Client: What surface does the binder cover on this target, a methyl-accepting chemotaxis protein from Peribacillus simplex?

Consultant: A long helical face, rich in hydrophobic side chains and bordered by polar and acidic ones. Every structure and outcome we discuss is computed, and none is measured.

Client: The target sequence, possibly a single domain, is: MKNVDENRVLLNQFFLSITEFVKLVQGIGYQANLLSLNSAIKAPRAGEHDGFVSNEVRKLAEQTKKSIAEIDAIVQTSNEYMKDFVDSIPRVNEAVQAGEKELESTENIFNEMIGVIKGNMTDSAEKEMEIQGLVSNIQEIGNDTEKVSRHAGILNPE

The starting design, a 73-residue minibinder, is: SEFSFEEFEEMLEKLKRFAEKNGVMPEYNKIVKVVFEVLKNNPDEDAMELIFKALQVLVDLVEDVDEFLEESQ

Predicted complex (target, then binder):
């Protein structure tokens, strides 16, 4: 649970850093285009080459827009993935709690039955092994839920 | 499901060269630092795919702008 939250935060930080760098790259290209236009003005040159400078600025703006849109789509996919996981956690917790309640109820019933059997009949050691196996299985379900939370606490080594 | 370290290193090297040329190394280092922290947390294949896609989008843009800058000089 904690490790998933750390990865989500780090991924969001990564995508934000990428978006910032995309905007920085666009700014560098735009400033270089402005310097190129100033050079062309000082050396007068008419004709078809003026279209090259204007087309390159338009292409750069369009490619930057496309890059930002692609990154936004990637961020949305990442957020939907994390939202689905986070939305599942309460349902998983509810299932674990319900399983624990069922085990308590089942354990009580088995203990009563075992008491009757031991009072009236032969050894029930095989039944105790089956009951212990059920308890162990339910504990594994609870431990799997807690493992995600505990492993998220591992410190980042420096 | 398969990630090439060669492709990953190549993408970072292209970004580094652009950052050195244009005086934006702090911004490059920020990206590298965050990528490194993500990788240390053992991302799954879906997260790695999203990281690669985002890096490729950035590299494609950097190459286009670098080409534009060379033509403007």

How do they meet?

Consultant: Mostly through the binder's second and third helices. Each mutant is compared with the parent sequence, meaning the best binder so far.

Client: What about L55E? In the third helix, Leu55 rests against target Phe14.

Consultant: It ranks far lower, and no reliable binding arrangement emerges. A carboxylate is probably costly to bury against an aromatic ring. The parent sequence stays.

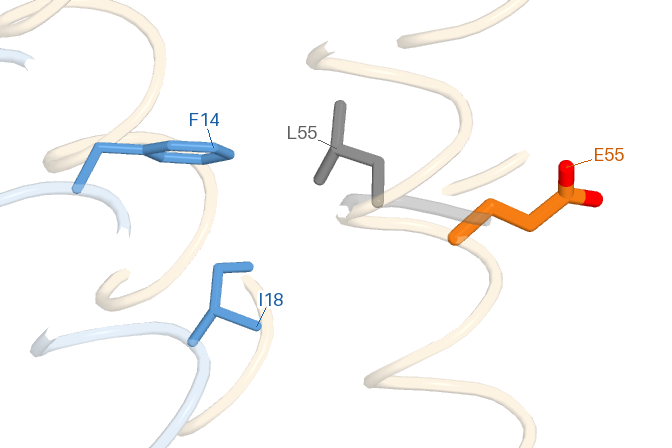
L55E overlaid on the earlier pose near target Phe14 and Ile18, with the old side chain gray, the new one orange and target residues blue. Each close-up shows one of several predicted models, with close polar atoms joined by dashes; only those that persist from model to model count as bonds in the text.

Client: And L50Y with S72H? Leu50 contacts target Ile74, Thr77 and Ser78, while Ser72 grazes target Ser36.

Consultant: The ranking is essentially unchanged, so neither is kept. Tyr50 extends to target Phe15 and Tyr81, and His72 hydrogen-bonds to target Glu56. Extra contacts evidently need not improve a design.

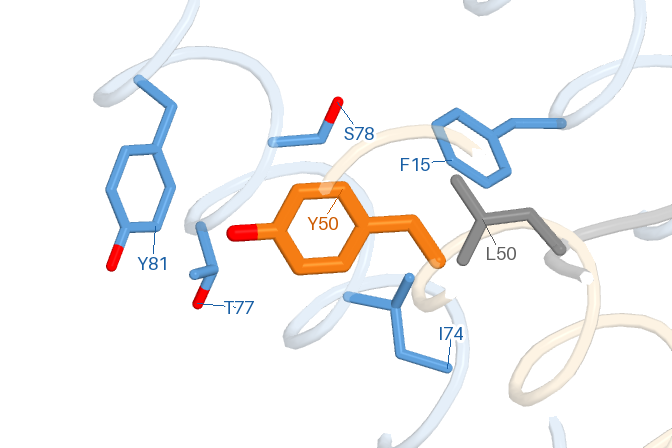
L50Y with target Phe15, Ile74, Thr77, Ser78 and Tyr81.

Client: What does V34F do? Val34, in the second helix, touches target Gln13 and Phe14.

Consultant: It is predicted to stabilize the complex and joins the parent sequence. Phe34 keeps both partners and adds target Ser17, while binder Phe18 gains target Phe21. The ring likely covers surface that valine is too short to reach.

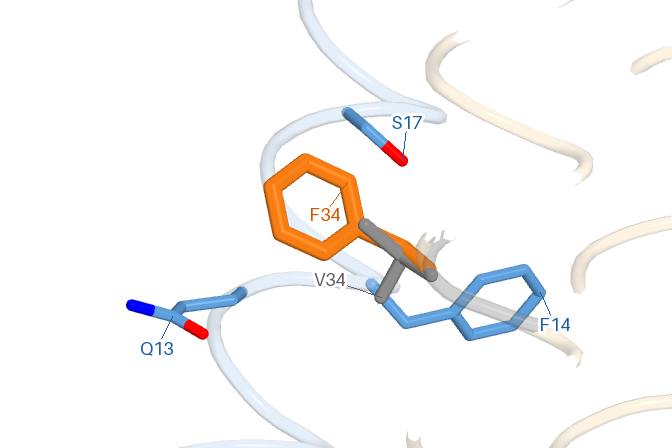
V34F with target Gln13, Phe14 and Ser17, the old binder overlaid on the new pose.

Client: How about F18Y in the first helix, where Phe18 meets target Phe21, Val25 and Ile28?

Consultant: The calculation disfavors it, and Phe18 stays. Tyr18 has the same partners, but the binder shifts. Its hydroxyl may sit poorly in such nonpolar surroundings.

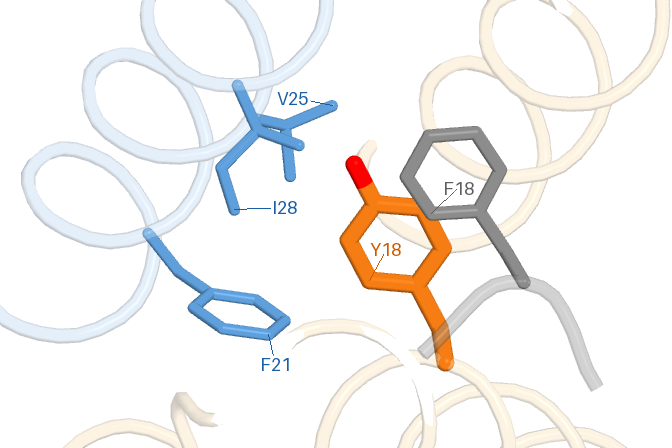
F18Y with target Phe21, Val25 and Ile28.

Client: Take P43V and D64H. Pro43, in a loop, has no consistent target contact, and Asp64 only brushes target Gln63.

Consultant: This mutant underperforms in silico and is dropped. Val43 reaches target Asn7 and His64 leans on target Gln63, but the binder moves, losing its Phe18 contact with target Phe21 and its Val38 contact with target Leu11. Trading hydrophobic packing for polar neighbors may be the cost.

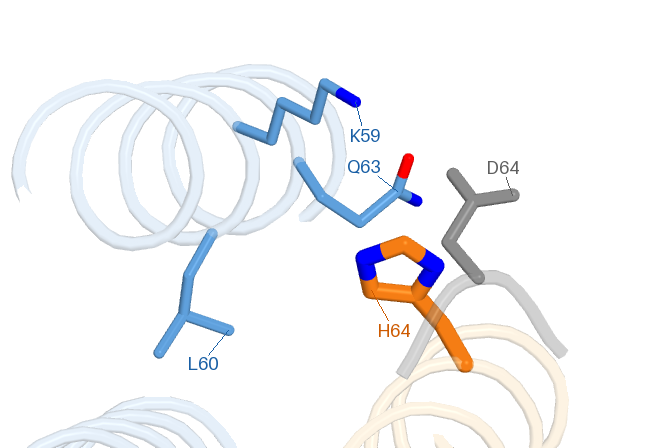
D64H with target Lys59, Leu60 and Gln63.

Client: And F34Y with E45V? Phe34 covers target Gln13, Phe14 and Ser17, whereas Glu45 has no lasting partner on the target.

Consultant: The pair is computed to be strongly unfavorable and is discarded. With no dependable pose, there are no contacts to explain it. Burying a hydroxyl at position 34 could be responsible, but so could placing valine, a weak helix former, at 45.

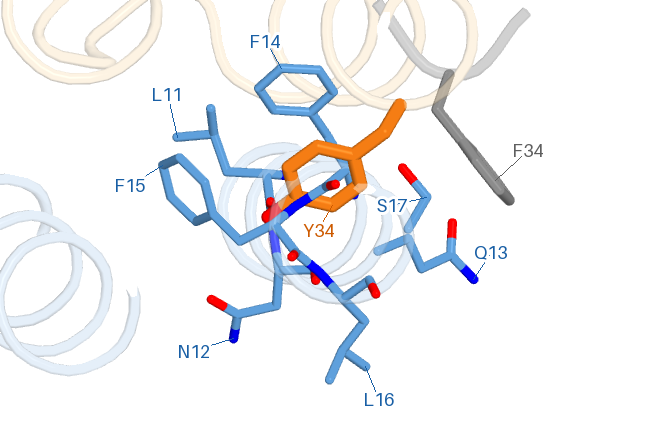
F34Y overlaid on the earlier pose near target Gln13, Phe14 and Ser17.

Client: What happens with I51F? Ile51 lies against target Leu11 and Phe14.

Consultant: It ranks lower, so isoleucine remains. Phe51 holds target Phe14 but loses Leu11, and the binder is displaced. The rigid ring probably fits this space less well than a branched chain.

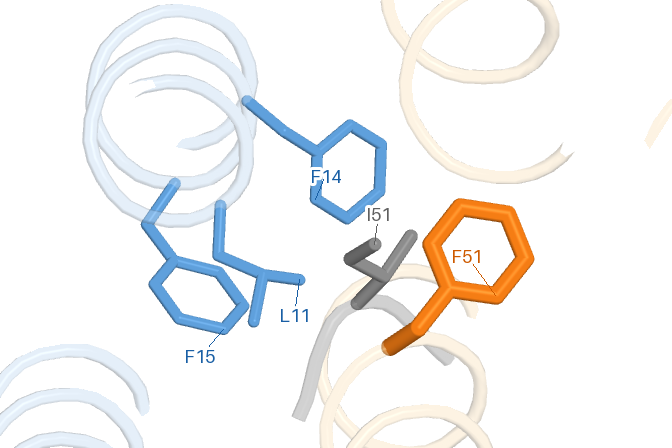
I51F with target Leu11, Phe14 and Phe15.

Client: Consider E37Y with F68Y. Glu37 hardly reaches target Leu10, and Phe68 contacts target Gly29, Asn33 and Glu56.

Consultant: Together they are predicted to destabilize the complex, and neither is adopted. Tyr37 settles on target Leu10, while Tyr68 hydrogen-bonds to target Asn33 and adds Leu60. The accompanying shift parts binder Phe34 from target Ser17, though the contacts give no clear cause.

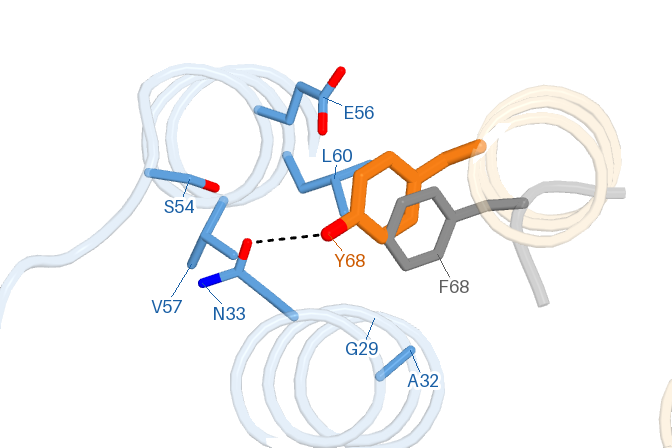
F68Y with target Gly29, Asn33, Glu56 and Leu60.

Client: What about E27A and N41L? Glu27 lies along target Phe21 and Leu24, and Asn41 against target Leu10.

Consultant: The calculation is indifferent, leaving the parent sequence as it is. Ala27 gives up target Leu24, while Leu41 adds target Glu6 and Asn7 in a shifted pose. The loss and gain may cancel.

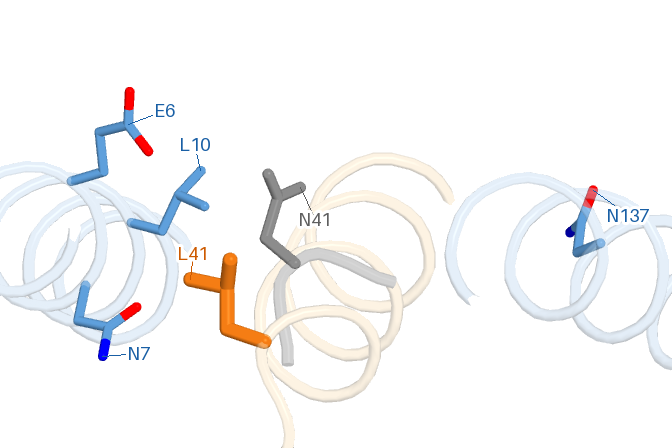
N41L with target Glu6, Asn7 and Leu10.

Client: And D46E with F68L? Asp46 touches target Tyr81, and Phe68 still meets target Gly29, Asn33 and Glu56.

Consultant: This mutant performs about equally in silico and is not retained. Glu46 stays on target Tyr81, and Leu68 keeps only target Gly29 as the binder moves. An aromatic ring appears dispensable at 68.

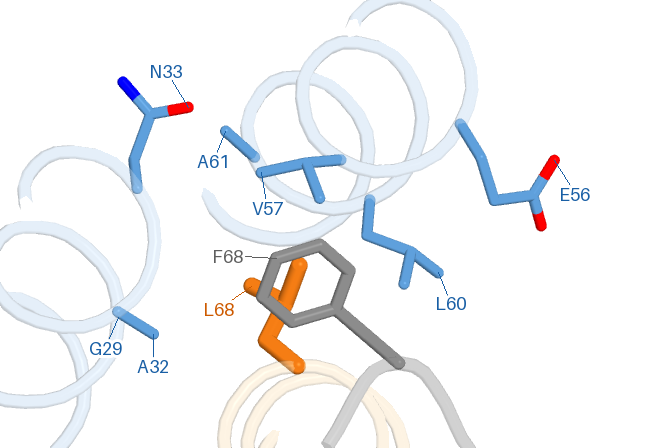
F68L with target Gly29, Asn33, Glu56, Val57 and Leu60.

Client: What of E9F? Glu9, in the first helix, makes no regular contact with the target.

Consultant: It is computed to be neutral, and Glu9 stays. Phe9 finds target Met113 and Ile138, outside the main site, where added packing seems to matter little.

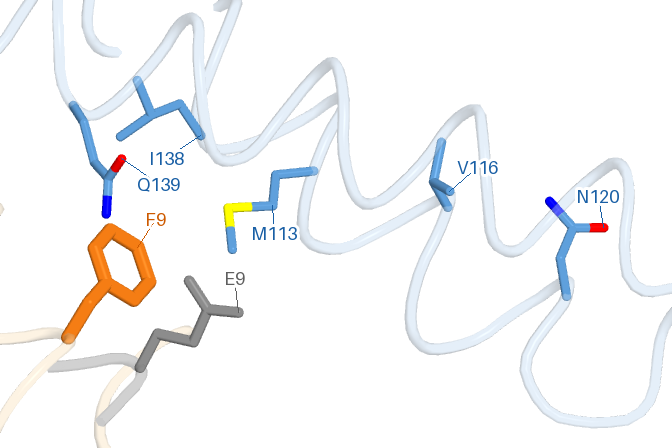
E9F with target Met113 and Ile138.

Client: Suppose F18Y comes with L58S. Phe18 meets target Phe21, Val25 and Ile28, and Leu58 sits against target Ile18, Phe21 and Val22.

Consultant: That underperforms in silico and is set aside. Ser58 scarcely reaches those partners, and in the shifted pose Tyr18 loses target Phe21. Serine probably leaves a gap, but F18Y alone is already disfavored, so the share due to L58S is unclear.

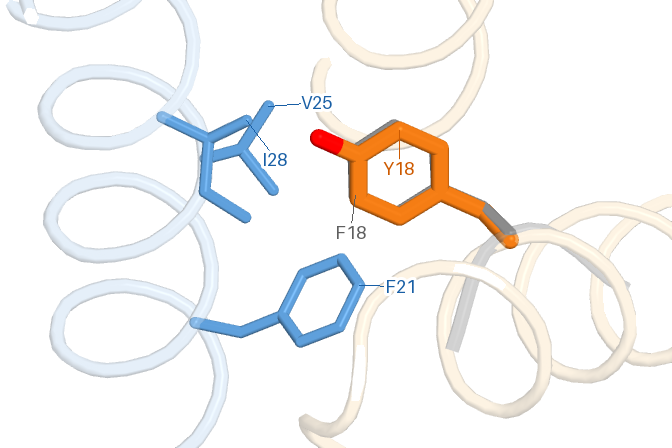
F18Y with target Phe21, Val25 and Ile28, the old binder overlaid on the new pose.

Client: How about F68L with E71I? Phe68 contacts target Gly29, Asn33 and Glu56, and Glu71 lies near that same Glu56.

Consultant: This mutant ranks far higher and becomes the parent sequence. The binder repositions, placing Leu68 on target Val57 and Leu60, and Ile71 on target Glu56 and Val57. Exchanging charge repulsion for hydrophobic packing is a plausible reason. F68L is neutral alongside D46E, which points toward E71I, but the two substitutions may depend on each other.

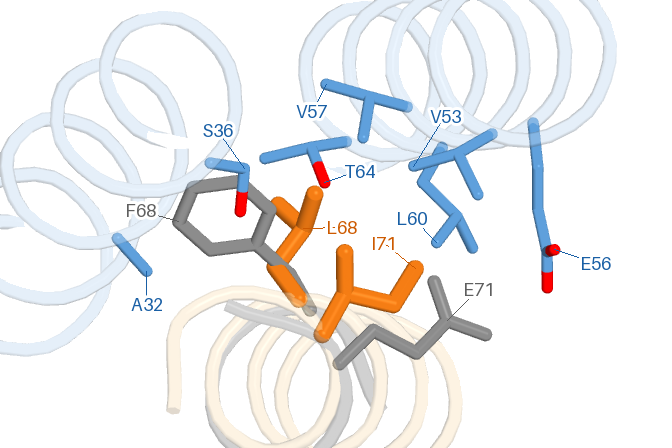
F68L and E71I with target Glu56, Val57 and Leu60, the old binder overlaid on the new pose.

Client: And D46K with E67K? Asp46 touches target Tyr81, while Glu67 rests on target Leu60, close to target Glu56.

Consultant: The calculation favors the pair, and both carry forward. Lys46 keeps target Tyr81 and Lys67 keeps target Leu60. No new salt bridge appears, so relief of repulsion from target Glu56 may be the benefit, though neither substitution is seen alone.

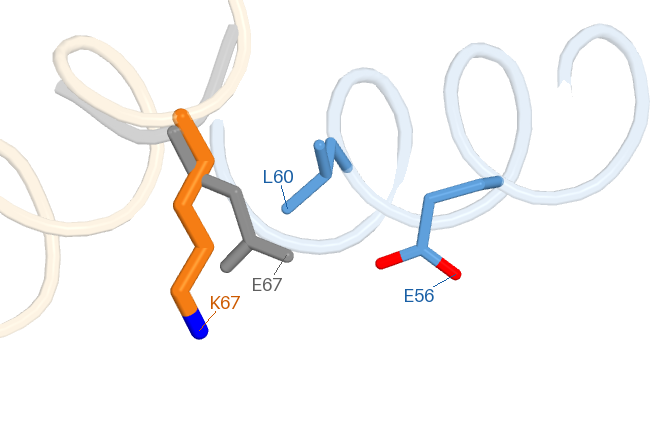
E67K with target Glu56 and Leu60.

Client: What do D44W and L50W do? Asp44, in the loop, hydrogen-bonds to target Tyr81, and Leu50 now contacts target Phe15, Thr77, Ser78 and Tyr81.

Consultant: They are predicted to destabilize the complex greatly, so both are dropped. Trp44 lies on target Tyr81 and Met82 without the hydrogen bond. Trp50 reaches target Leu11 and Ile74 but loses Phe15 and Thr77. The binder shifts, perhaps because two bulky rings crowd this end.

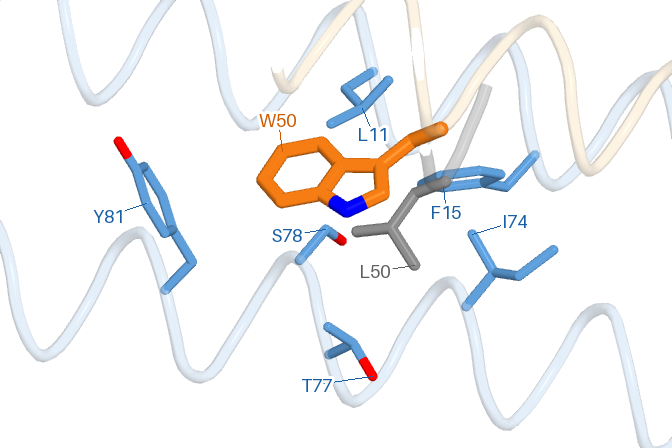
L50W with target Leu11, Phe15, Ile74, Thr77, Ser78 and Tyr81.

Client: Take E27D with V65L. Glu27 lies along target Phe21 and Leu24, and Val65 against target Val25, Ile28 and Gly29.

Consultant: The combination is computed to be unfavorable and is not kept. Asp27 retains its partners, while Leu65 exchanges target Gly29 for Leu60. Binder Leu58 loses target Ile71, and binder Leu61 loses target Ser67 and Ile68. The longer side chain at 65 may wedge the helix away, although aspartate could also weaken the second helix.

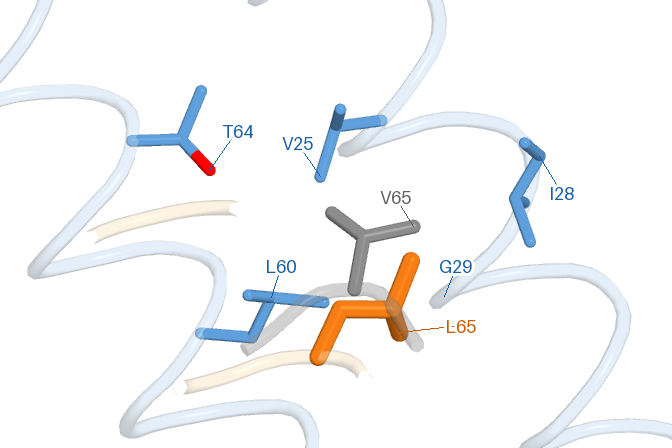
V65L with target Val25, Ile28, Gly29 and Leu60.

Client: And E27M with D44K? Glu27 has those same neighbors, and Asp44 has its hydrogen bond to target Tyr81.

Consultant: The mutant ranks far lower, and the parent sequence stands. Met27 adds target Glu20, but Lys44 only skims target Tyr81 and Glu158, and binder Leu50, Leu58 and Leu61 each lose a contact. Both mutants lacking Asp44 fare very poorly, suggesting its hydrogen bond matters, though each carries another substitution.

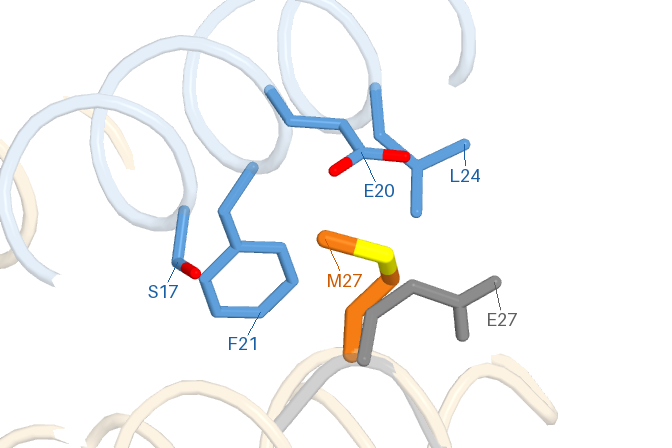
E27M with target Glu20, Phe21 and Leu24, the old binder overlaid on the new pose.

Client: Which design is best overall?

Consultant: The one carrying V34F, D46K, E67K, F68L and E71I. It ranks far higher than the start and has a confidently predicted interface. Its sequence is: SEFSFEEFEEMLEKLKRFAEKNGVMPEYNKIVKFVFEVLKNNPDEKAMELIFKALQVLVDLVEDVDKLLEISQ

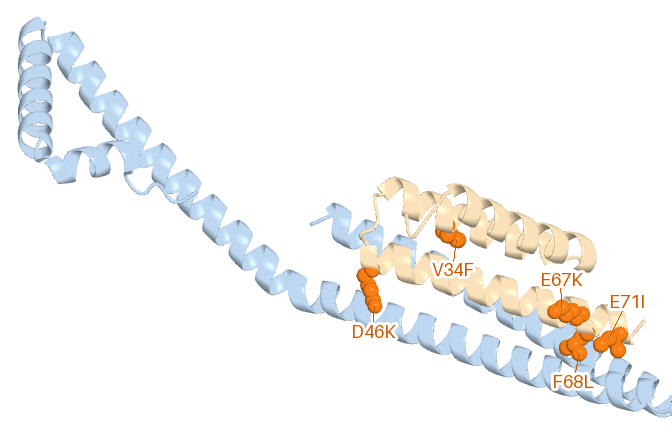
The final complex, with the target pale blue, the binder pale orange and the side chains that differ from the start as orange spheres.

Client: So what does this target want from a binder?

Consultant: The predictions favor closely fitted hydrophobic side chains along the helical face. Around target Phe14, that means binder Phe34, Ile51 and Leu55. Over the stretch from target Phe21 to Ile28, it means binder Phe18, Leu58, Leu61 and Val65. Near target Glu56, Val57 and Leu60, they favor aliphatic residues at binder positions 68 and 71, with lysine at 67, a substitution favored together with lysine at 46. At the edges, the best model keeps binder Asp44 hydrogen-bonded to target Tyr81 and binder Lys30 in a salt bridge with target Glu20.

The calculations argue against charges or hydroxyls in the hydrophobic center, acidic residues facing target Glu56, a ring at binder position 51, and paired tryptophans near target Tyr81. Extra contacts at the margins bring little predicted gain.